# Reading the interface of a minibinder against a Halostella HalOD1 protein

The starting design is an 88-residue minibinder that lays a strand and a helix against its target, a HalOD1 output domain-containing protein from Halostella. Every structure and binding outcome here is computed, with nothing measured.

Target: MGDSDIHRVGTASNDADEQPGTVPDQNDIVERTFEPGANPASEAVVYALSDAADTDPFDIDPLHESVDTDALDALIRRGERSTALSFVHADHYVSVSGAGRVVVAPEKTD

Starting design: GSVTFSPEGNKFEFSAGKKKLTLSDIKEIIEEAKEYGLDVNDEEALKNMFFEYLIGLFDDDLSEEDKRELAEAAFRIIIKAVKKALKQ

This is the structural model for those sequences.
């Protein structure tokens, strides 16, 4: 049972010099898609964080520390496609939407 | 200073329908509640304060029953953000 959609979906341009808030770094930004209504948004977020941090999903800090996962799942599943939530977890920006997209990027501190 | 991100800036954002709710909005509501003597540790009081606003976030395409259920879910997300903000 392979990971059929674990590849980075980001369309980031690589090789750019420094860019503020840049998305082009190849190992920093992860995009995943999922099917709202079939798969929980919280699951998609954990897998995206696992990819971004290069860490086993079970080693990711519990997502419920940052967000109520049952509520997140309900909002994304039952809300409109434009429904979206952004928050920080495990030193990463997380964005998840009712369109079935998760984007994870490292939290920058400089 | 120059910050591309801060813990209170764009750390939290919730969008639904035609509106969005940021951490700044949440902090403003909390400060107003404190000013009028509400106990910010009383989750039910906070819920009553937020609930009409939360229902208003969702578009007319949703039934009233769905809006209420989604507003409850949104409140559960918001109360965690509030608790994290209060720990500063």

The binder's first strand pairs with a target strand, with backbone hydrogen bonds from E13 and S15 to target S86 and A84. F12 and F14, along with I77 on helix 3, cover a hydrophobic patch around target L75 and L85. The same helix forms salt bridges from D66 and E69 to target R78, and from R76 to target D68.

Target residues are always labelled as such. Each variant is made from the current lead, initially the starting design.

## F5M+A73F+K84P

Loop residue F5 touches target Y93. On helix 3, A73 meets target A71 and L75, and K84 hydrogen-bonds to target S66. The variant scores about level with the start and is not kept. F73 adds target A74, while M5 and P84 make no steady contact. Either the lost contacts matter little or the gain offsets them.

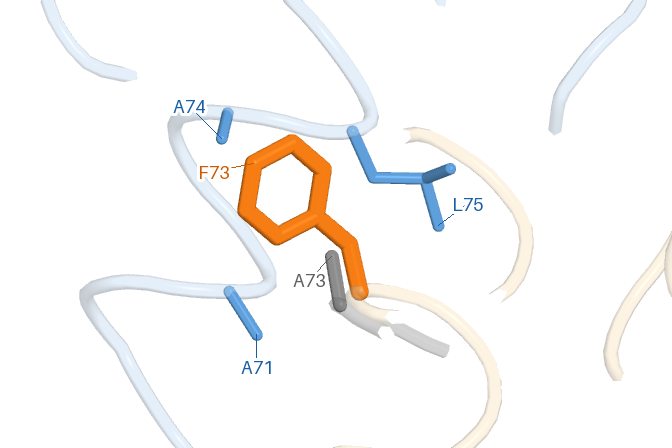
A73F beside target A71, A74 and L75, with the old side chain gray, the new one orange and target residues blue. Dashes in these pictures mark polar contacts in a single prediction; the discussion ignores those that don't recur across predictions.

## F5L+R76L+I77L

F5 touches target Y93, R76 pairs with target D68, and I77 sits among target A71, L72, L75 and L85. Predicted affinity is essentially unchanged, so the start stays. L76 loses the salt bridge, but L5 adds target V103 and A105 and L77 adds target V67, which may compensate.

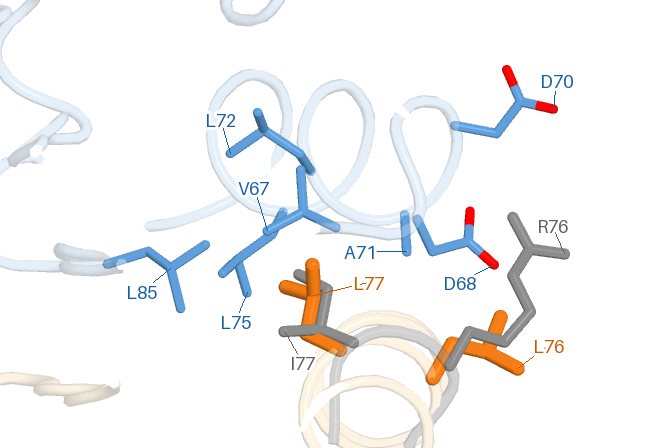
I77L and R76L near target V67, D68, A71, L72, L75 and L85.

## N10D+S15N+L70K

Loop residue N10 grazes target Y93, S15 pairs with target A84, and L70 on helix 3 rests against target L75 and R78. This scores below the start. K70 hydrogen-bonds to the backbone of target L75, and E69 loses its salt bridge. A lysine beside target R78 plausibly disturbs the charge pairing.

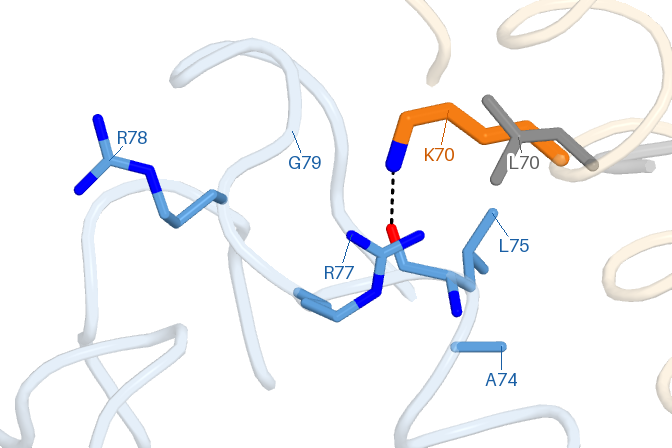
L70K near target A74, L75 and R78.

## S24K+L70S+A73L

S24 on helix 1 has no steady target contact, L70 touches target L75 and R78, and A73 meets target A71 and L75. Predicted affinity increases, and this becomes the current lead.

S70 hydrogen-bonds to target R78 and E80, L73 adds target A74, and D59 no longer sits close to the like-charged target E80. The strand region gains hydrogen bonds too. A small polar residue probably suits the charged rim while leucine covers the nonpolar helix face, though neither is tested alone.

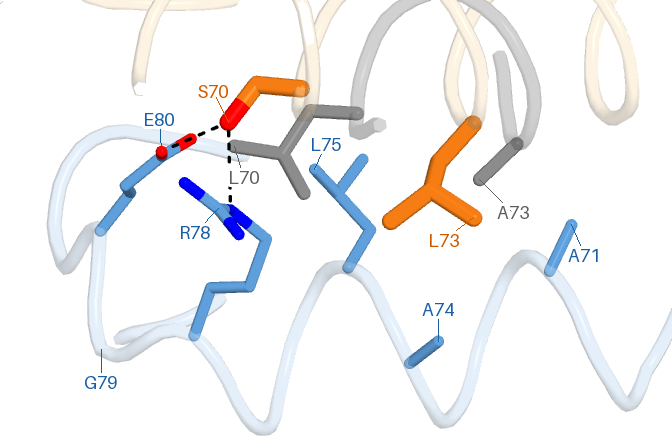
A73L and L70S near target A71, A74, L75, R78 and E80.

## E13R+S15T+R76E

E13 and S15 pair with the target strand, and R76 bridges to target D68. The result scores below the current lead. Backbone pairing survives, but T15 loses serine's extra hydrogen bond to target A84. E76 also puts an acid beside target D68, likely turning attraction into repulsion.

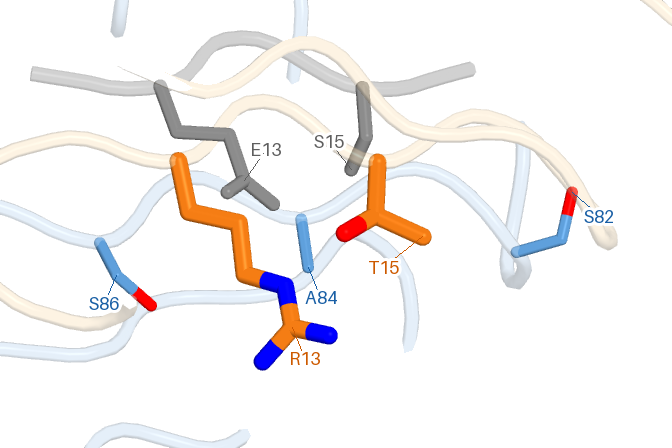
S15T and E13R opposite target S82, A84 and S86.

## F12V+F58L+D66S+I77V

Loop residues F12 and F58 touch target L85 and E80 respectively, D66 pairs with target R78, and I77 sits in the hydrophobic patch. Predicted affinity decreases sharply. V12 loses target L85, V77 loses target L75, L58 disengages, and S66 offers a hydrogen bond without the salt bridge. Thinner packing and weaker charge pairing may both contribute.

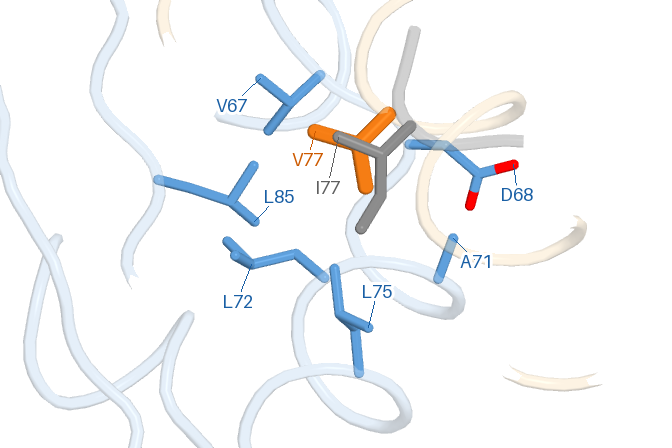
I77V among target A71, L72, L75 and L85.

## K11N+E13Y+S70K

In the current lead, loop residue K11 forms a salt bridge with target E107, E13 pairs with target S86, and S70 bonds to target R78 and E80. The variant scores below it. N11 gains a backbone bond to target V88 but loses the bridge, and K70 trades serine's bonds for one to the backbone of target R78. Both charge changes look unfavorable.

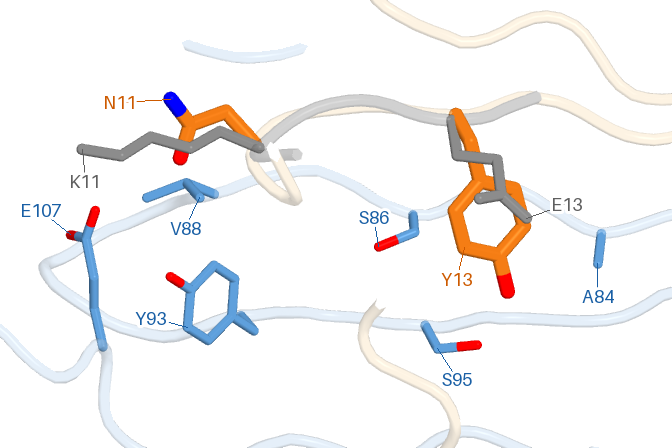
K11N and E13Y near target S86, V88 and E107.

## F14Y+S70E+L73M

F14 lies against target L75, T83 and L85, S70 bonds to target R78 and E80, and L73 covers target A71, A74 and L75. This scores far below the current lead. Y14 keeps only target L75, M73 keeps only target A74, and E70 loses the hydrogen bonds. The tyrosine hydroxyl may fit poorly in a nonpolar site, but all three positions lose something.

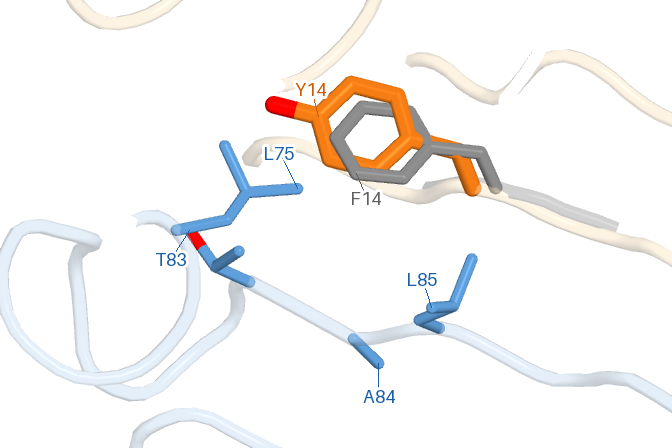
F14Y beside target L75, T83 and L85.

## F5L+S15L+S70Y+L73Q

F5 now touches target Y93, V103 and A105, and S15 bonds to target A84. S70 and L73 face the stretch from target A71 to E80. Predicted affinity decreases. L5 and Q73 keep the same neighbors, and L15 loses a hydrogen bond. Y70 spreads over target L75, R78 and G79, and its bulk may be why D66 loses its hold on target R78.

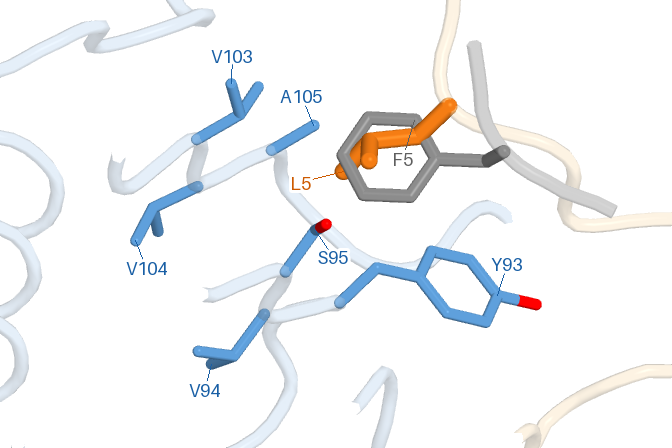
F5L near target Y93, V103 and A105.

## E8D+F14A+A16N+G17S

Loop residue E8 has no steady contact, F14 covers the hydrophobic patch, A16 grazes target S82 and T83, and G17 hydrogen-bonds to target S82. There is a large decrease in predicted affinity. A14 hardly reaches the target, and although N16 touches target S82, S17 loses the bond to it. Removing the aromatic ring is a likely cause.

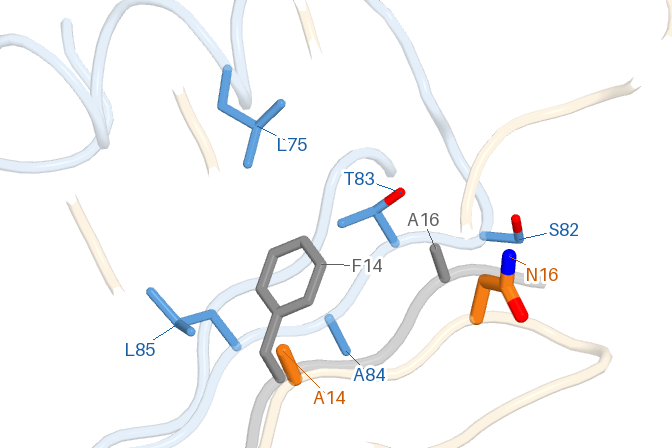
F14A and A16N near target L75, S82, T83 and L85.

## F5W+F12W+E69D+L73R

F5 and F12 rest on the target's strands, E69 pairs with target R78, and L73 covers the target helix. The combination scores below the current lead. Both tryptophans add contacts and D69 keeps the bridge, but R73 brings positive charge near target R78, and I77 loses target L75. Repulsion or crowding may outweigh the added surface.

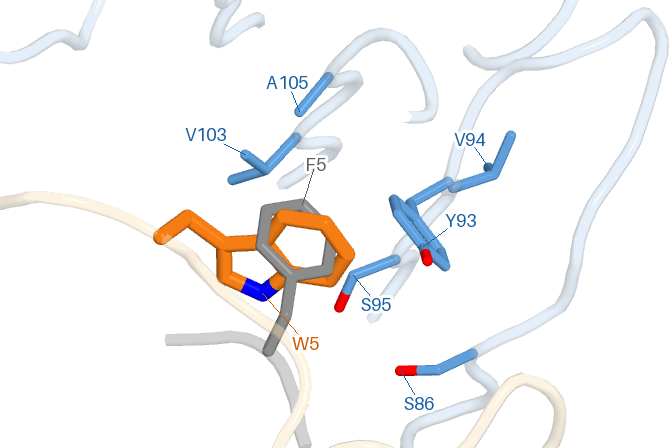
F5W near target Y93, S95, V103 and A105, with the old binder overlaid on the new pose.

## F5Y+E13N+I77V

F5 touches target Y93, V103 and A105, E13 pairs with target S86, and I77 sits in the hydrophobic patch. Predicted affinity holds about steady, and the current lead stays. Y5 disengages, N13 keeps the backbone pairing and V77 loses target L75, while K80 gains target E65 and S66. This suggests the earlier sharp drop involving I77V owed more to its companions.

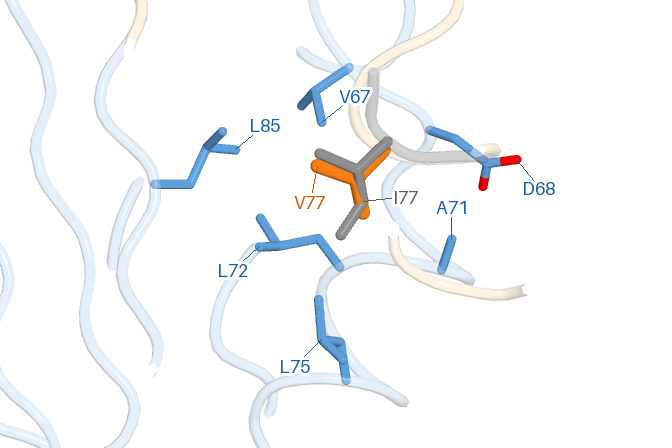
I77V near target A71, L72, L75 and L85.

## F5M+E13R+E69P+L73I

F5 and E13 face the target's strands, E69 bridges to target R78, and L73 covers target A71, A74 and L75. This one scores below the current lead. R13 and I73 keep their partners, M5 retains only target Y93, and P69 loses the bridge. Proline may also distort helix 3, since it cannot donate a backbone hydrogen bond.

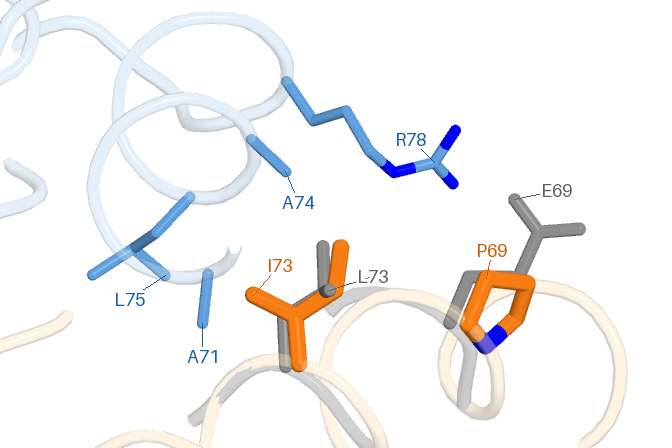
L73I and E69P near target A71, A74, L75 and R78.

## K11E+F12Q+S15Q+L62K

K11 bridges to target E107, F12 touches target L85, S15 pairs with target A84, and loop residue L62 meets target E80. Predicted affinity decreases steeply, and the binder shifts position. E11 disengages and Q12 moves to target F87, while Q15 and K62 keep their partners. Reversing a charge and removing a neighboring hydrophobic group probably unseats the loop before strand 1.

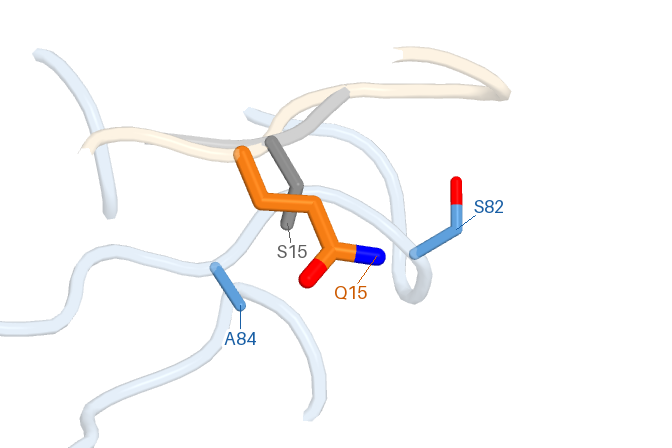
S15Q beside target S82 and A84.

## S2P+A16V+Y36M+N48D

A16 grazes target S82 and T83. S2 near the N-terminus, Y36 on helix 1 and N48 on helix 2 have no steady target contact. The variant scores above the current lead and replaces it.

P2 now rests against target Q26, and the backbone of V3 hydrogen-bonds to the same residue. Proline may steady the terminus in a useful shape. V16 still makes only light contact, and M36 and D48 have no steady partners, so contacts cannot explain any share they have in the gain.

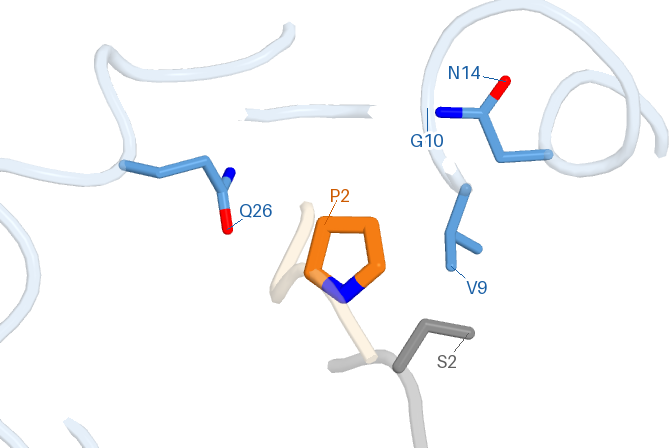
S2P near target N14 and Q26, with the old binder overlaid on the new pose.

## E13M+K19Y+K27R

E13 pairs with target S86, while K19 on strand 2 and K27 on helix 1 have no steady partners. The variant scores about even with the current lead and is set aside. P2 loses target Q26, but M13 preserves the pairing, as expected for a bond made through the backbone.

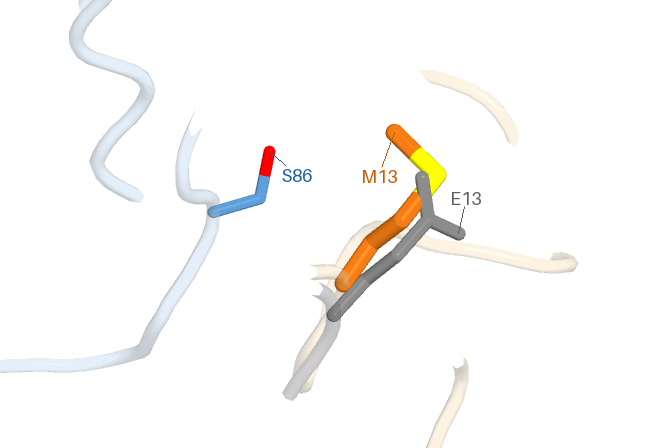
E13M opposite target S86.

## F58W+L73M+K80E

F58 now grazes target T83, L73 covers target A71, A74 and L75, and K80 on helix 3 bonds to the backbone of target H64. Predicted affinity decreases. W58 makes only glancing contacts, M73 trades target A71 for target R78, and E80 disengages. Glutamate cannot replace lysine as a hydrogen-bond donor, which may explain part of the loss.

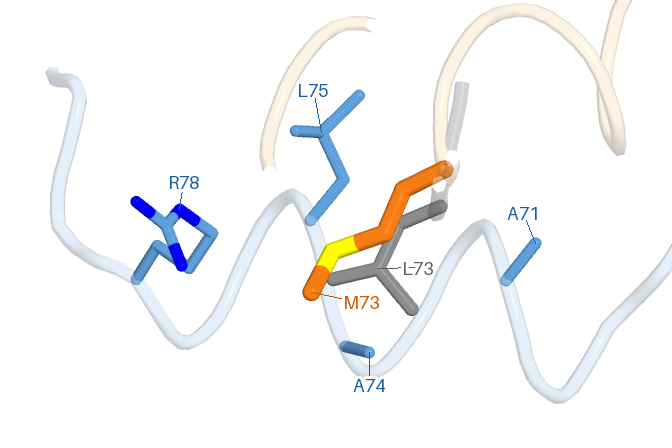
L73M near target A71, A74, L75 and R78.

## E13S+S15H+L73V+R76F

E13 and S15 pair with the target strand, L73 covers the target helix, and R76 bridges to target D68. The result scores far below the current lead. Strand pairing persists, but V73 loses target A74, and F76 only brushes target D68 and A71. Since the R76L variant tolerates losing the bridge, reduced helix packing seems a likelier explanation than charge alone.

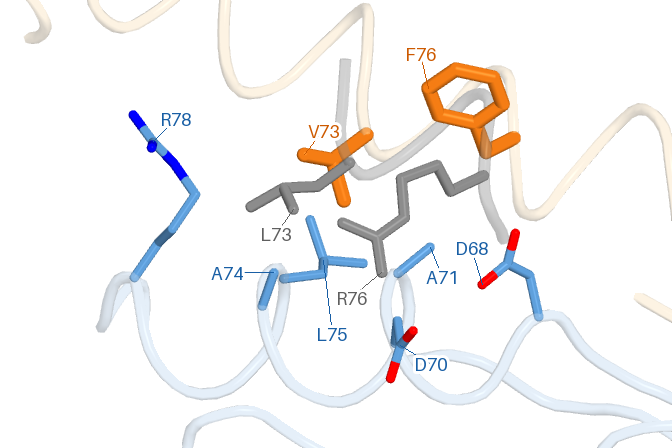
L73V and R76F near target D68, A71, A74 and L75.

## V16W+L62K+D66L+E69I

V16 grazes target S82 and T83, L62 grazes target E80, and D66 and E69 both bridge to target R78. Predicted affinity decreases greatly. Both bridges disappear, and K62 has no steady contact. W16 reaches target G79, E80 and T83, but G17 loses its backbone pairing with target S82. Stripping the arginine of its acidic partners is probably costly, and tryptophan may also displace the strand's end.

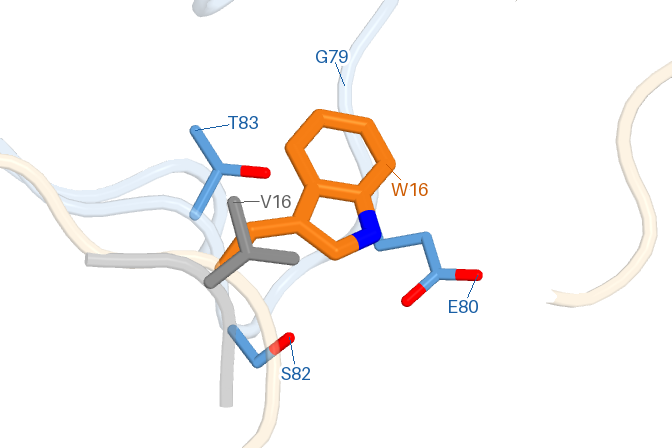
V16W near target G79, E80, S82 and T83.

## The final design and what the target wants

The best design is the start plus S2P+A16V+S24K+Y36M+N48D+L70S+A73L. It scores above the start and has a confidently predicted interface.

Final design: GPVTFSPEGNKFEFSVGKKKLTLKDIKEIIEEAKEMGLDVNDEEALKDMFFEYLIGLFDDDLSEEDKRESAELAFRIIIKAVKKALKQ

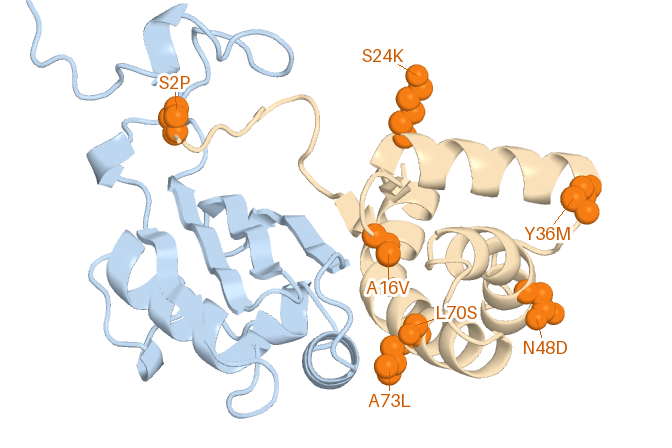
The final complex, with the target pale blue, the binder pale orange and side chains that differ from the start as orange spheres.

The predictions favor backbone pairing from binder positions 13, 15 and 17 to target S86, A84 and S82, next to a hydrophobic center. That center uses phenylalanines at 12 and 14, leucine at 73 and an aliphatic residue at 77 to cover target A71, L72, A74, L75 and L85. Positions 5, 13 and 77 appear to allow some variety.

Around it, they favor complementary polar groups: acids at 66 and 69 and a small serine at 70 for target R78, K11 for target E107, R76 for target D68, and K80 for the backbone of target H64. Proline at 2 may help extend the interface to target Q26.

They disfavor small or polar replacements at 12 and 14, long or bulky residues at 70, proline at 69, and like charges beside target D68, R78 or E107. Because every variant combines several substitutions, these preferences for single positions remain inferences.